Designing a nanobody against a calponin-homology domain of Fimbrin-3

A glutamate sits on a helix of our target, near a loop that offers a tyrosine ring and a run of accessible backbone. The target is a calponin-homology domain of Arabidopsis thaliana Fimbrin-3, and the binder is a 123-residue nanobody.

Target sequence: CRDERCYRLWINSLGIESYVNNVFEDVRNGWILLEVVDKVYPGSVNWKQASKPPIKMPFRKVENCNQVVKIGKEMRFSLVNVAGNDIVQGNKKLILGFLWQLMRTHM

Starting binder sequence: EVQLLESGGGEVQPGGSLRLSCAASGFTFSDYPMSWYRQAPGKQREWVSIIYSTGGIRYAESVKGRFTISRDNAKNTLYLQMSSLRAEDTAVYYCARASRIPREPRPEDFDYWGQGTLVTVKP

Computed backbone of the complex, before any changes:
Amino acid sequence: CRDERCYRLWINSLGIESYVNNVFEDVRNGWILLEVVDKVYPGSVNWKQASKPPIKMPFRKVENCNQVVKIGKEMRFSLVNVAGNDIVQGNKKLILGFLWQLMRTHM
Amino acid sequence: EVQLLESGGGEVQPGGSLRLSCAASGFTFSDYPMSWYRQAPGKQREWVSIIYSTGGIRYAESVKGRFTISRDNAKNTLYLQMSSLRAEDTAVYYCARASRIPREPRPEDFDYWGQGTLVTVKP
């Protein structure tokens, strides 16, 4: 699984509430990644600290993504110098790397 | 060296409350999911609750609504507030650090354990 379509199909198969149409754009608010992480590690997400879409303020997207990164670190993902804002800004390499590590863990 | 030390066990009447503590050292406490397990005499260790580094929480169905897990990362301490205690809650309670987080917590997924603290709920 190496491309947007493969990850999109996988994410949509997990039974999350959101539907993903474009992985690299749709994950930037952090909410979808929190939903995905919760399917991979049930209970790991602190939903009281998460902001549900629609999200008006960019800082709240960064907060969602910071939680995603924190869970990834807990899972021992390779996240050297990765911050939540990197996801918000749509860094494709980091997004793919994070999703690959989630999919590998899930399988 | 990783160390986990439970405290707060004792005897209590049915319906009573206790608060267990687990003092952690030798690792970056805030980076790890932490769990409580219990073992009644003659039974296998039973998962009670887990708290993730984010503050996300899960409980076993048998304790949901009666027990509250929490952590204080500044004090490197894990807590279990137990209320509405029943005779079937009698067990040795263990603090455990997760090495890996599966979808269903199993004892094999925890690499360090405390020595336990005994909770006795009188019949």
């Amino acid at each position: 699984c190496r491309d947007e379509r493969c990850y999109r199909l996988w994410i949509n198969s997990l039974g999350i509430e959101s539907y993903v149409n474009n992985v690299f754009e749709d994950v930037r608010n952090g909410w979808i990644l929190l939903e995905v992480v919760d399917k991979v590690y049930p209970g790991s997400v602190n939903w009281k600290q998460a902001s549900k879409p629609p999200i008006k303020m960019p800082f709240r997207k960064v907060e969602n993504c910071n939680q995603v990164v924190k869970i990834g670190k807990e899972m021992r993902f390779s996240l050297v110098n990765v911050a939540g804002n990197d996801i918000v800004q749509g860094n494709k390499k980091l997004i793919l790397g994070f999703l690959w590590q989630l999919m590998r863990t899930h399988m | 060296e990783v160390q986990l030390l439970e405290s707060g066990g004792g005897e209590v009447q049915p319906g009573g409350s206790l608060r267990l503590s687990c003092a952690a050292s030798g690792f970056t406490f805030s980076d790890y999911p932490m769990s409580w397990y219990r073992q009644a005499p003659g039974k296998q260790r039973e998962w009670v609750s887990i708290i993730y580094s984010t503050g996300g929480i899960r409980y076993a169905e048998s304790v949901k609504g009666r027990f509250t897990i929490s952590r204080d990362n500044a004090k490197n301490t894990l807590y279990l507030q137990m209320s509405s205690l029943r005779a079937e809650d009698t067990a040795v309670y263990y603090c455990a650090r997760a090495s890996r987080i599966p979808r269903e917590p199993r004892p094999e997924d925890f690499d360090y354990w405390g020595q336990g603290t005994l909770v006795t709920v009188k019949p």

Every structure and binding effect here is computed, and none is measured. Numbering runs sequentially along each chain, without an antibody scheme.

That glutamate, target E74, initially touches binder P33 in CDR1, S53 in CDR2 and I101 in CDR3, while much of CDR2 lies along the target loop from Y41 to N46. Each round makes substitutions in the best binder so far, called the reference.

Round 1 combines Y52K and S53H. Binder Y52 rests against target G43 and S44, and S53 hydrogen-bonds to E74 through both backbone and side chain. The pair is predicted to impair binding. No reliable pose emerges. Losing the ring or the small hydroxyl could be responsible, but we cannot separate them.

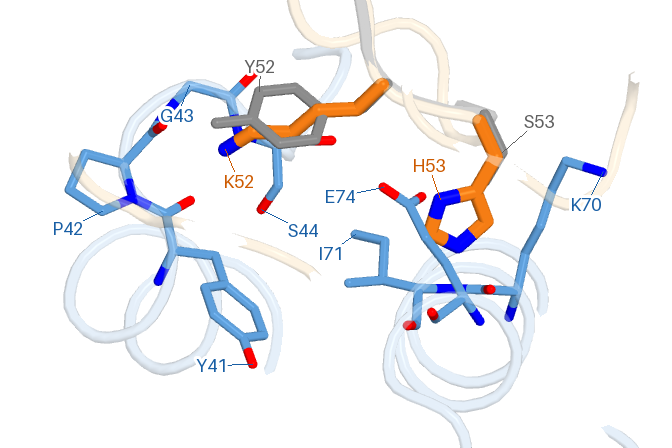
Y52K and S53H are overlaid on the reference pose, with old side chains gray, new ones orange and target residues, including G43, S44 and E74, blue. In every panel, a dashed line is a polar contact in that particular model; the description keeps to bonds found in a majority of the models.

Round 2 pairs Y52V with G55L, replacing the same tyrosine and a glycine that grazes target N46. Relative to the reference, this variant is expected to bind worse. Its placement is uncertain. Valine may cover the loop poorly, or leucine may strain a turn suited to glycine.

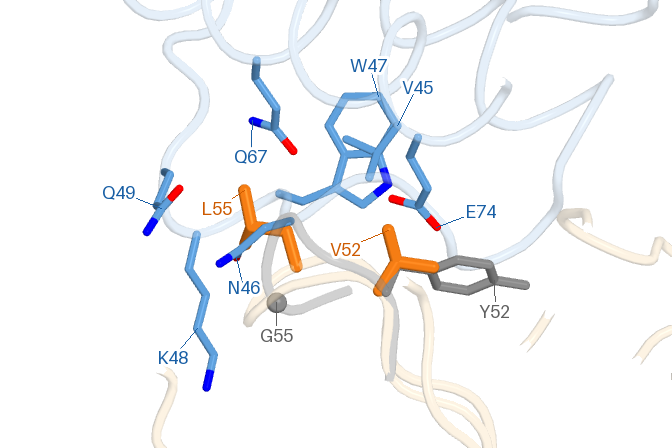
Y52V and G55L are overlaid on the reference pose near target N46, Q49 and E74.

Round 3 makes G56S in CDR2, where glycine only brushes target G43 through N46. With this substitution, what we see is far tighter predicted binding, and it becomes the reference. Serine hydrogen-bonds to the backbone of G43 and V45 and leans on N46, so its hydroxyl plausibly satisfies exposed peptide groups. Its neighbours also shift: binder Y52 gains target Y41, while binder T54 loses K70, I57 its backbone bond to G43, and R58 its packing against P42.

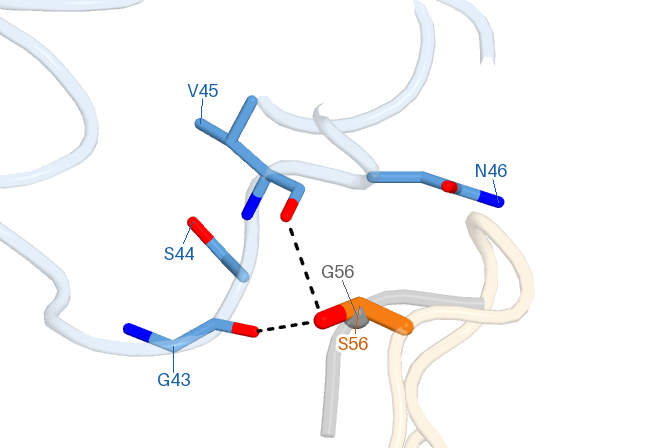
G56S is shown beside target G43, S44, V45 and N46.

Round 4 brings I57T and P102F. Binder I57 now has no steady partner, and P102 in CDR3 lies against target Y41. After these substitutions, the binder shows a predicted gain in affinity, and both are kept. T57 makes no steady contact either, and F102 only skims Y41, so the contacts do not explain the gain.

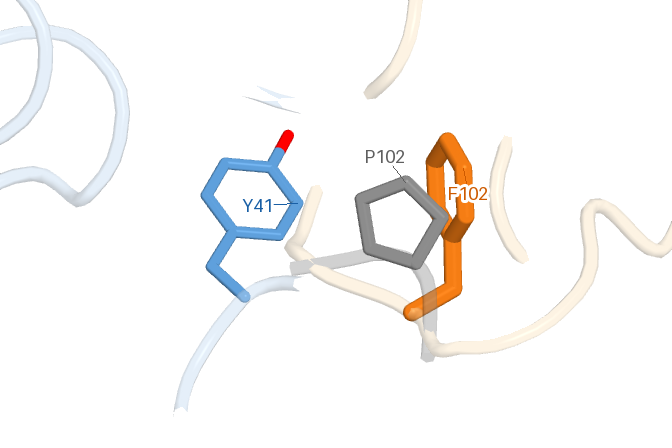
P102F is shown beside target Y41.

Round 5 combines Y52H and D109E. Binder Y52 touches target Y41, G43 and S44 and hydrogen-bonds to the P42 backbone, while D109 has no lasting contact. The computed effect is favorable, and both enter the reference. H52 keeps that packing and trades the P42 bond for packing and a hydrogen bond with E74, while binder I101 loses target T105. Histidine's ring NH suits a carboxylate and E109 has no steady partner, but neither substitution is tested alone.

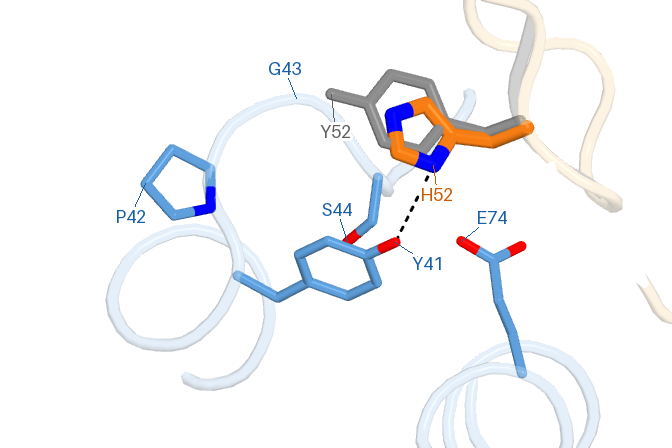
Y52H is shown among target Y41, G43, S44 and E74.

Round 6 tries I101R and F102E. Binder I101 sits against target Y41 and M75, and the F102 backbone now hydrogen-bonds to Y41. The pair is predicted to impair binding severely. No convincing complex forms in the model, perhaps because new charges are poorly accommodated beside an aromatic ring and a methionine.

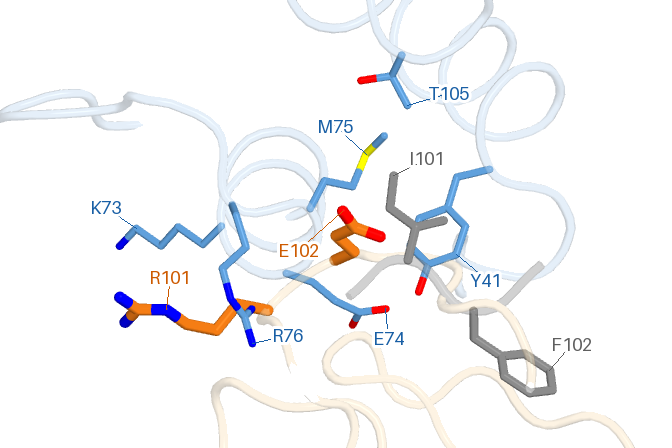
I101R and F102E are overlaid on the reference pose near target Y41, M75 and R76.

Round 7 makes I101L alone, at the same contact with target Y41 and M75. Relative to the reference, it is expected to bind far worse. Leucine still touches both partners, so lost contacts are not the explanation. Since these side chains are hydrophobic isomers, shape is the likely issue: isoleucine's branch near the backbone may fit better or steady CDR3.

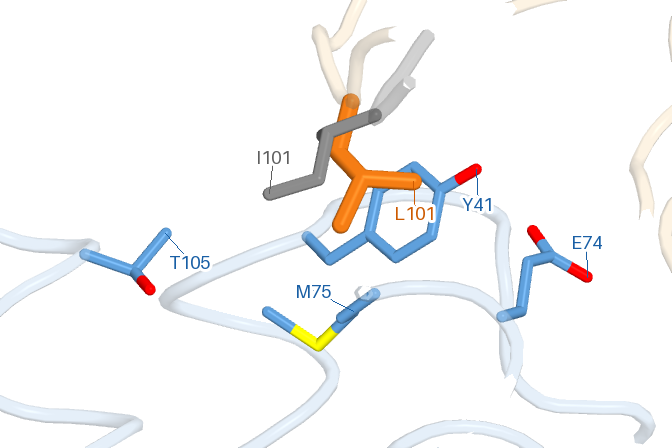
I101L is shown with target Y41, E74, M75 and T105.

Round 8 applies the reversion S56G, removing the serine that bonds to the backbone of target G43 and V45. What we see is roughly steady predicted binding, and the reference keeps S56. Glycine again only brushes the loop, binder T54 regains target K70, and binder Y32 loses R76. Serine seems to matter less than in round 3, which suggests that a substitution's value depends on the sequence around it.

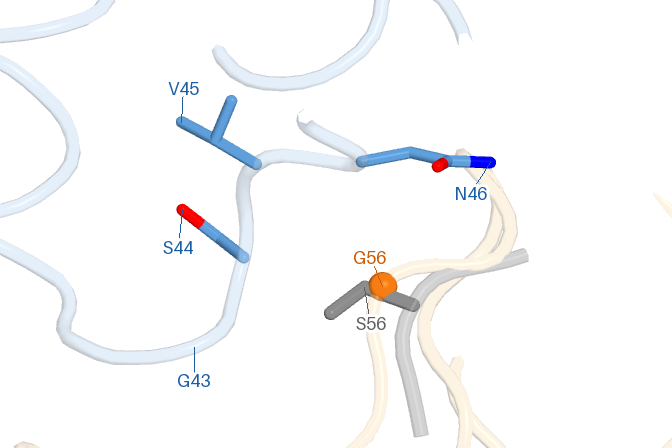
S56G is shown beside target G43 through N46.

Round 9 joins S56M with R103L. Both original residues hydrogen-bond to target backbone, S56 at G43 and V45, and R103 at V40. After these substitutions, the binder shows a large loss in predicted affinity. It cannot be placed with confidence. Neither new side chain can replace those polar bonds, and methionine may also crowd the loop.

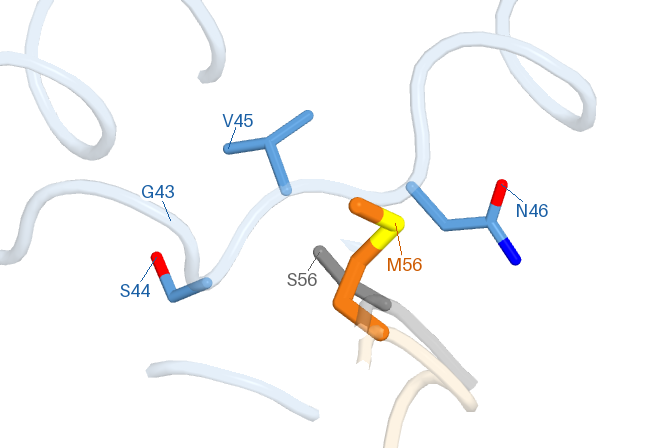
S56M is shown with target G43, S44, V45 and N46.

Round 10 combines S53A and I101T, changing the serine bonded to target E74 and the isoleucine against Y41 and M75. The computed effect is strongly detrimental. The pose is unresolved. Alanine removes a hydroxyl from a polar contact and threonine adds one to a nonpolar contact, so either could be costly.

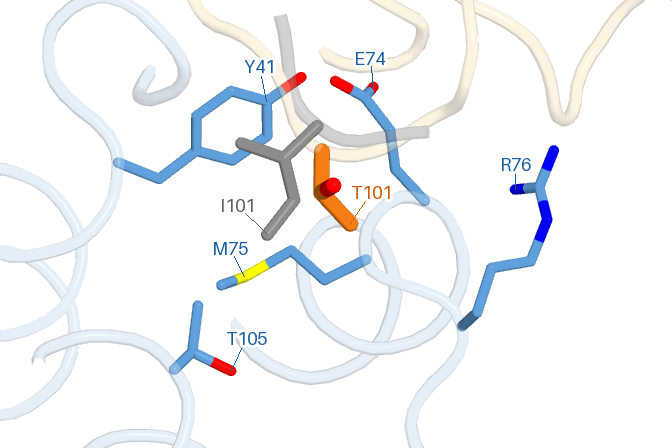
I101T is overlaid on the reference pose near target Y41 and M75.

Round 11 makes R100Q and F102Y. Binder R100 has no steady partner, and F102 bonds to target Y41 through its backbone. The pair is predicted to impair binding greatly. Q100 grazes target R76, and Y102 rests against Y41 without the backbone bond. CDR3 may have shifted, although these modest contact changes hardly explain so large a loss.

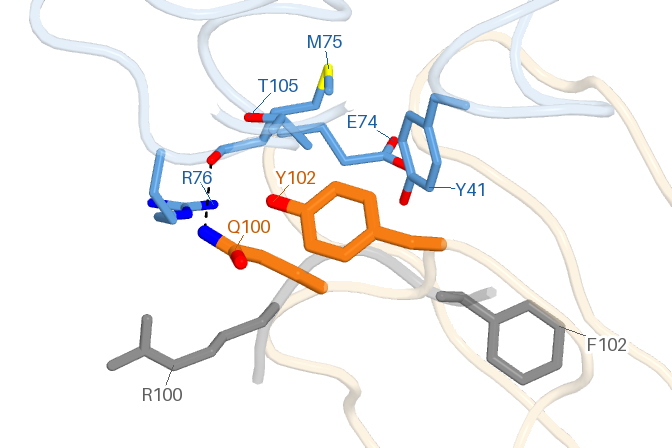
R100Q and F102Y are shown near target Y41 and R76, with the old binder overlaid on the new pose.

Round 12 pairs P33A with R103L. Binder P33 presses against target E74, and R103 bonds to the V40 backbone. Relative to the reference, the variant is expected to bind far worse. No dependable arrangement is found. Alanine may loosen CDR1 while leucine gives up a hydrogen bond from CDR3.

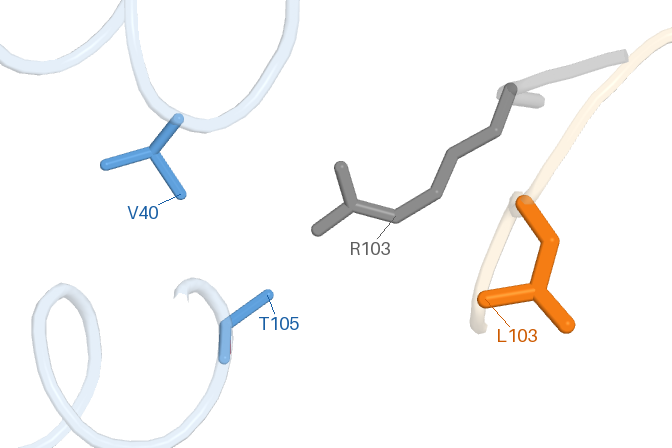
R103L is overlaid on the reference pose near target V40 and T105.

Round 13 combines T54F and S56G. Binder T54 hydrogen-bonds to the target S44 backbone, bonds to N46 through its own backbone, and touches Q67 and I71; S56 bonds to G43 and V45. What we see is much looser predicted binding. F54 keeps N46 and Q67 and reaches K70 but loses S44 and I71, and G56 only skims the loop. Binder D31 gains a salt bridge to K70, T57 a backbone bond to G43, and R58 packing against G43, yet these do not compensate. Because S56G alone is about neutral, the bulky ring replacing threonine is the likely cause.

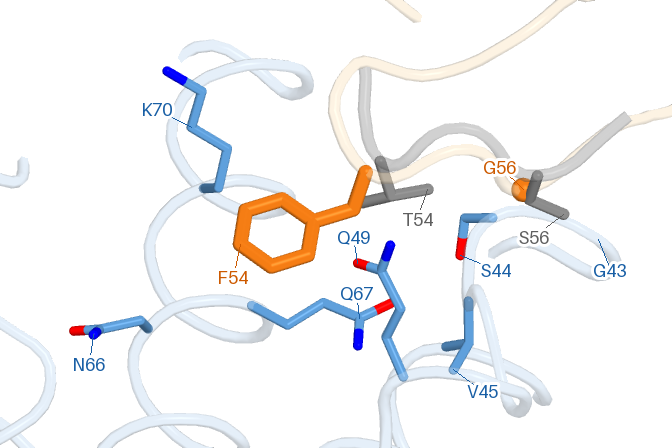
T54F and S56G are shown with target S44, V45, Q67 and K70.

Round 14 tries R58S and I101R. Binder R58 lightly touches target P42 and G43, and I101 lies against Y41 and M75. After these substitutions, the binder shows a steep loss in computed affinity. Its position is uncertain. Arginine at 101 is shared with round 6, which makes it a suspect without isolating it.

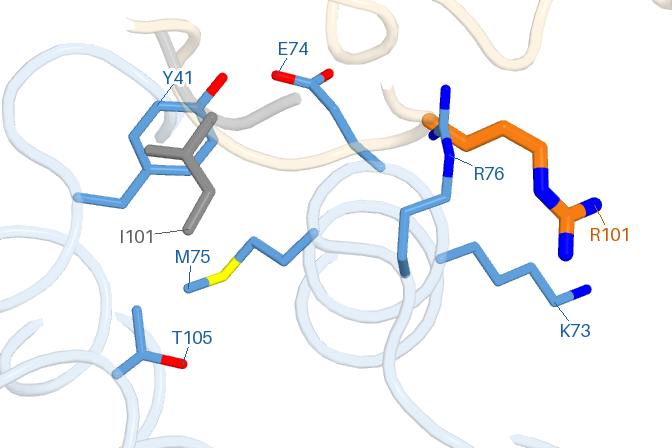
I101R is overlaid on the reference pose near target Y41, E74 and M75.

Round 15 tests R103L alone, replacing the arginine bonded to the target V40 backbone. The predicted effect is detrimental. L103 settles against Y41 instead, apparently a poor exchange for the hydrogen bond. The loss is smaller than in rounds 9 and 12, suggesting that S56M and P33A each add a penalty there.

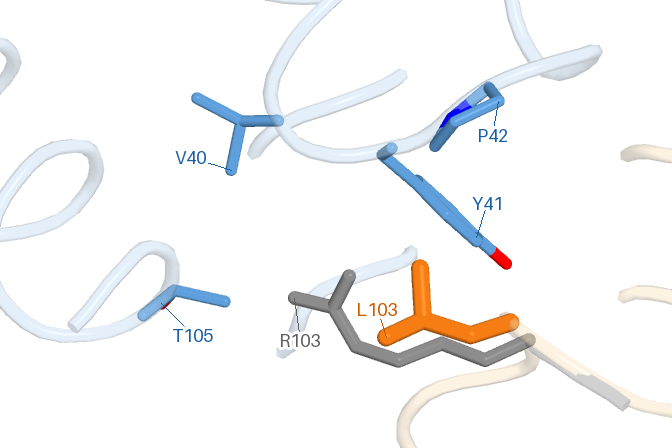
R103L is shown with target V40, Y41, P42 and T105.

Round 16 makes Y32W and P33H in CDR1, where Y32 touches target R76 and P33 touches E74. The pair is predicted to impair binding severely. The model settles on no clear pose. Both replacements are larger and may crowd this surface, and proline's backbone restraint is also gone.

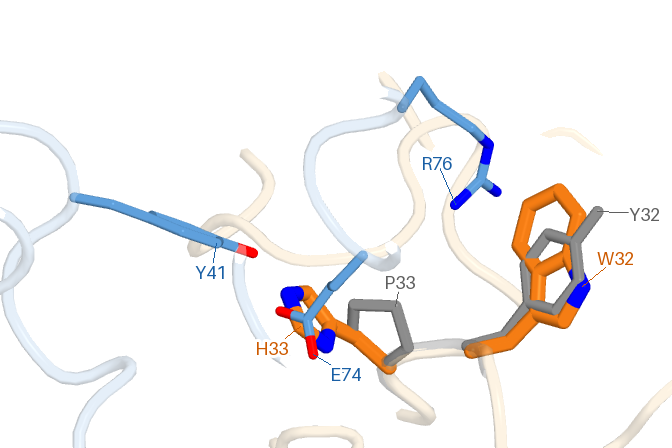
Y32W and P33H are overlaid on the reference pose near target Y41, E74 and R76.

Round 17 combines T54R and G55H. Binder T54 links target S44 and N46 with the helix bearing Q67 and I71, and G55 grazes N46. Relative to the reference, this variant is expected to bind far worse. No trustworthy pose results, possibly because the CDR2 turn lacks room for such large side chains.

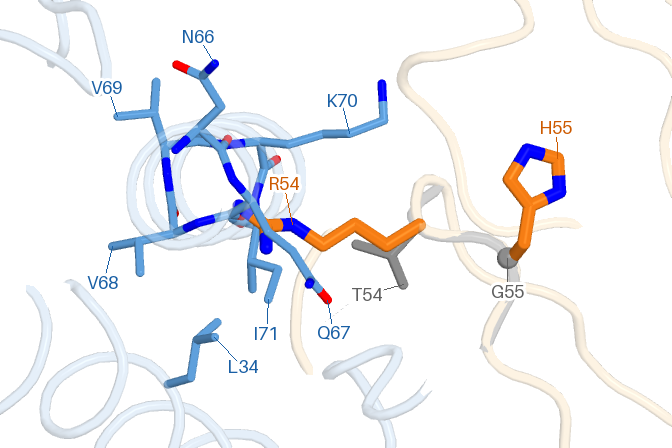
T54R and G55H are overlaid on the reference pose near target Q67, K70 and I71.

Round 18 brings H52Q and T54Y. Binder H52 spans target Y41, G43, S44 and E74, while T54 meets S44, N46, Q67 and I71. What we see is much looser predicted binding. The complex is poorly defined. This fits the other bulky replacements at 54, although losing the histidine ring may contribute.

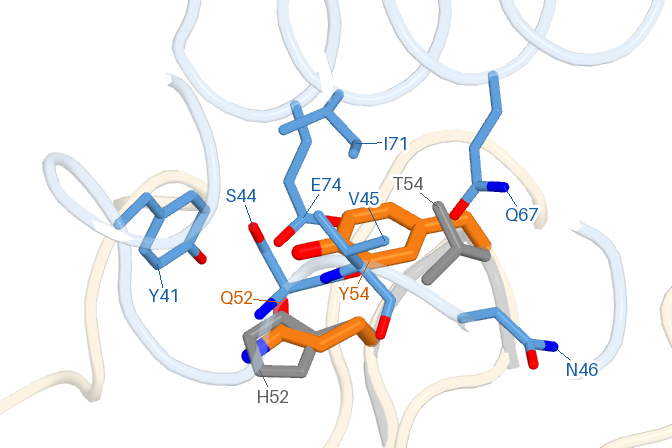
H52Q and T54Y are overlaid on the reference pose near target S44, Q67, I71 and E74.

The best design overall is the reference from round 5, carrying Y52H, G56S, I57T, P102F and D109E. It is predicted to bind far better than the start, with moderate confidence in the modelled interface.

Final binder sequence: EVQLLESGGGEVQPGGSLRLSCAASGFTFSDYPMSWYRQAPGKQREWVSIIHSTGSTRYAESVKGRFTISRDNAKNTLYLQMSSLRAEDTAVYYCARASRIFREPRPEEFDYWGQGTLVTVKP

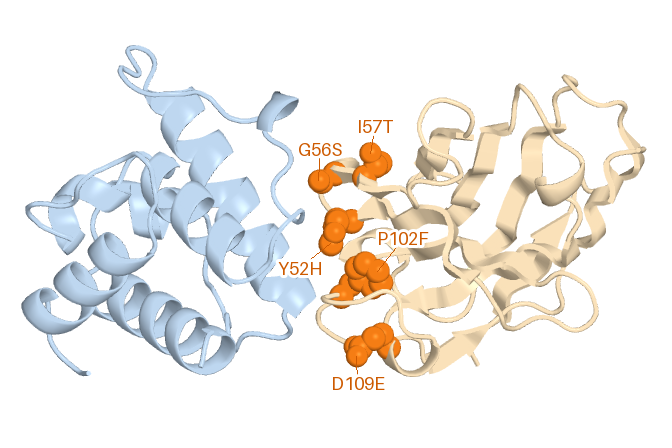
The final complex is shown with the target pale blue, the binder pale orange and side chains that differ from the start as orange spheres.

For this target, the predictions favor compact hydrogen-bonding side chains in CDR2: histidine at 52 and serine at 53 facing target E74, and threonine at 54 between the S44 backbone and I71. Serine at binder 56 suits the loop backbone, though glycine does about as well in the final background. In CDR3, they favor isoleucine at 101 against target Y41 and M75, where even leucine fares poorly, and arginine at 103 reaching the V40 backbone. Binder F102 beside target Y41, and Y32 and P33 against R76 and E74, are worth retaining, though their evidence comes from paired substitutions. The predictions argue against bulk at binder 54 and, less directly, against larger residues at 32, 33, 55 and 56 or charge at 101 and 102.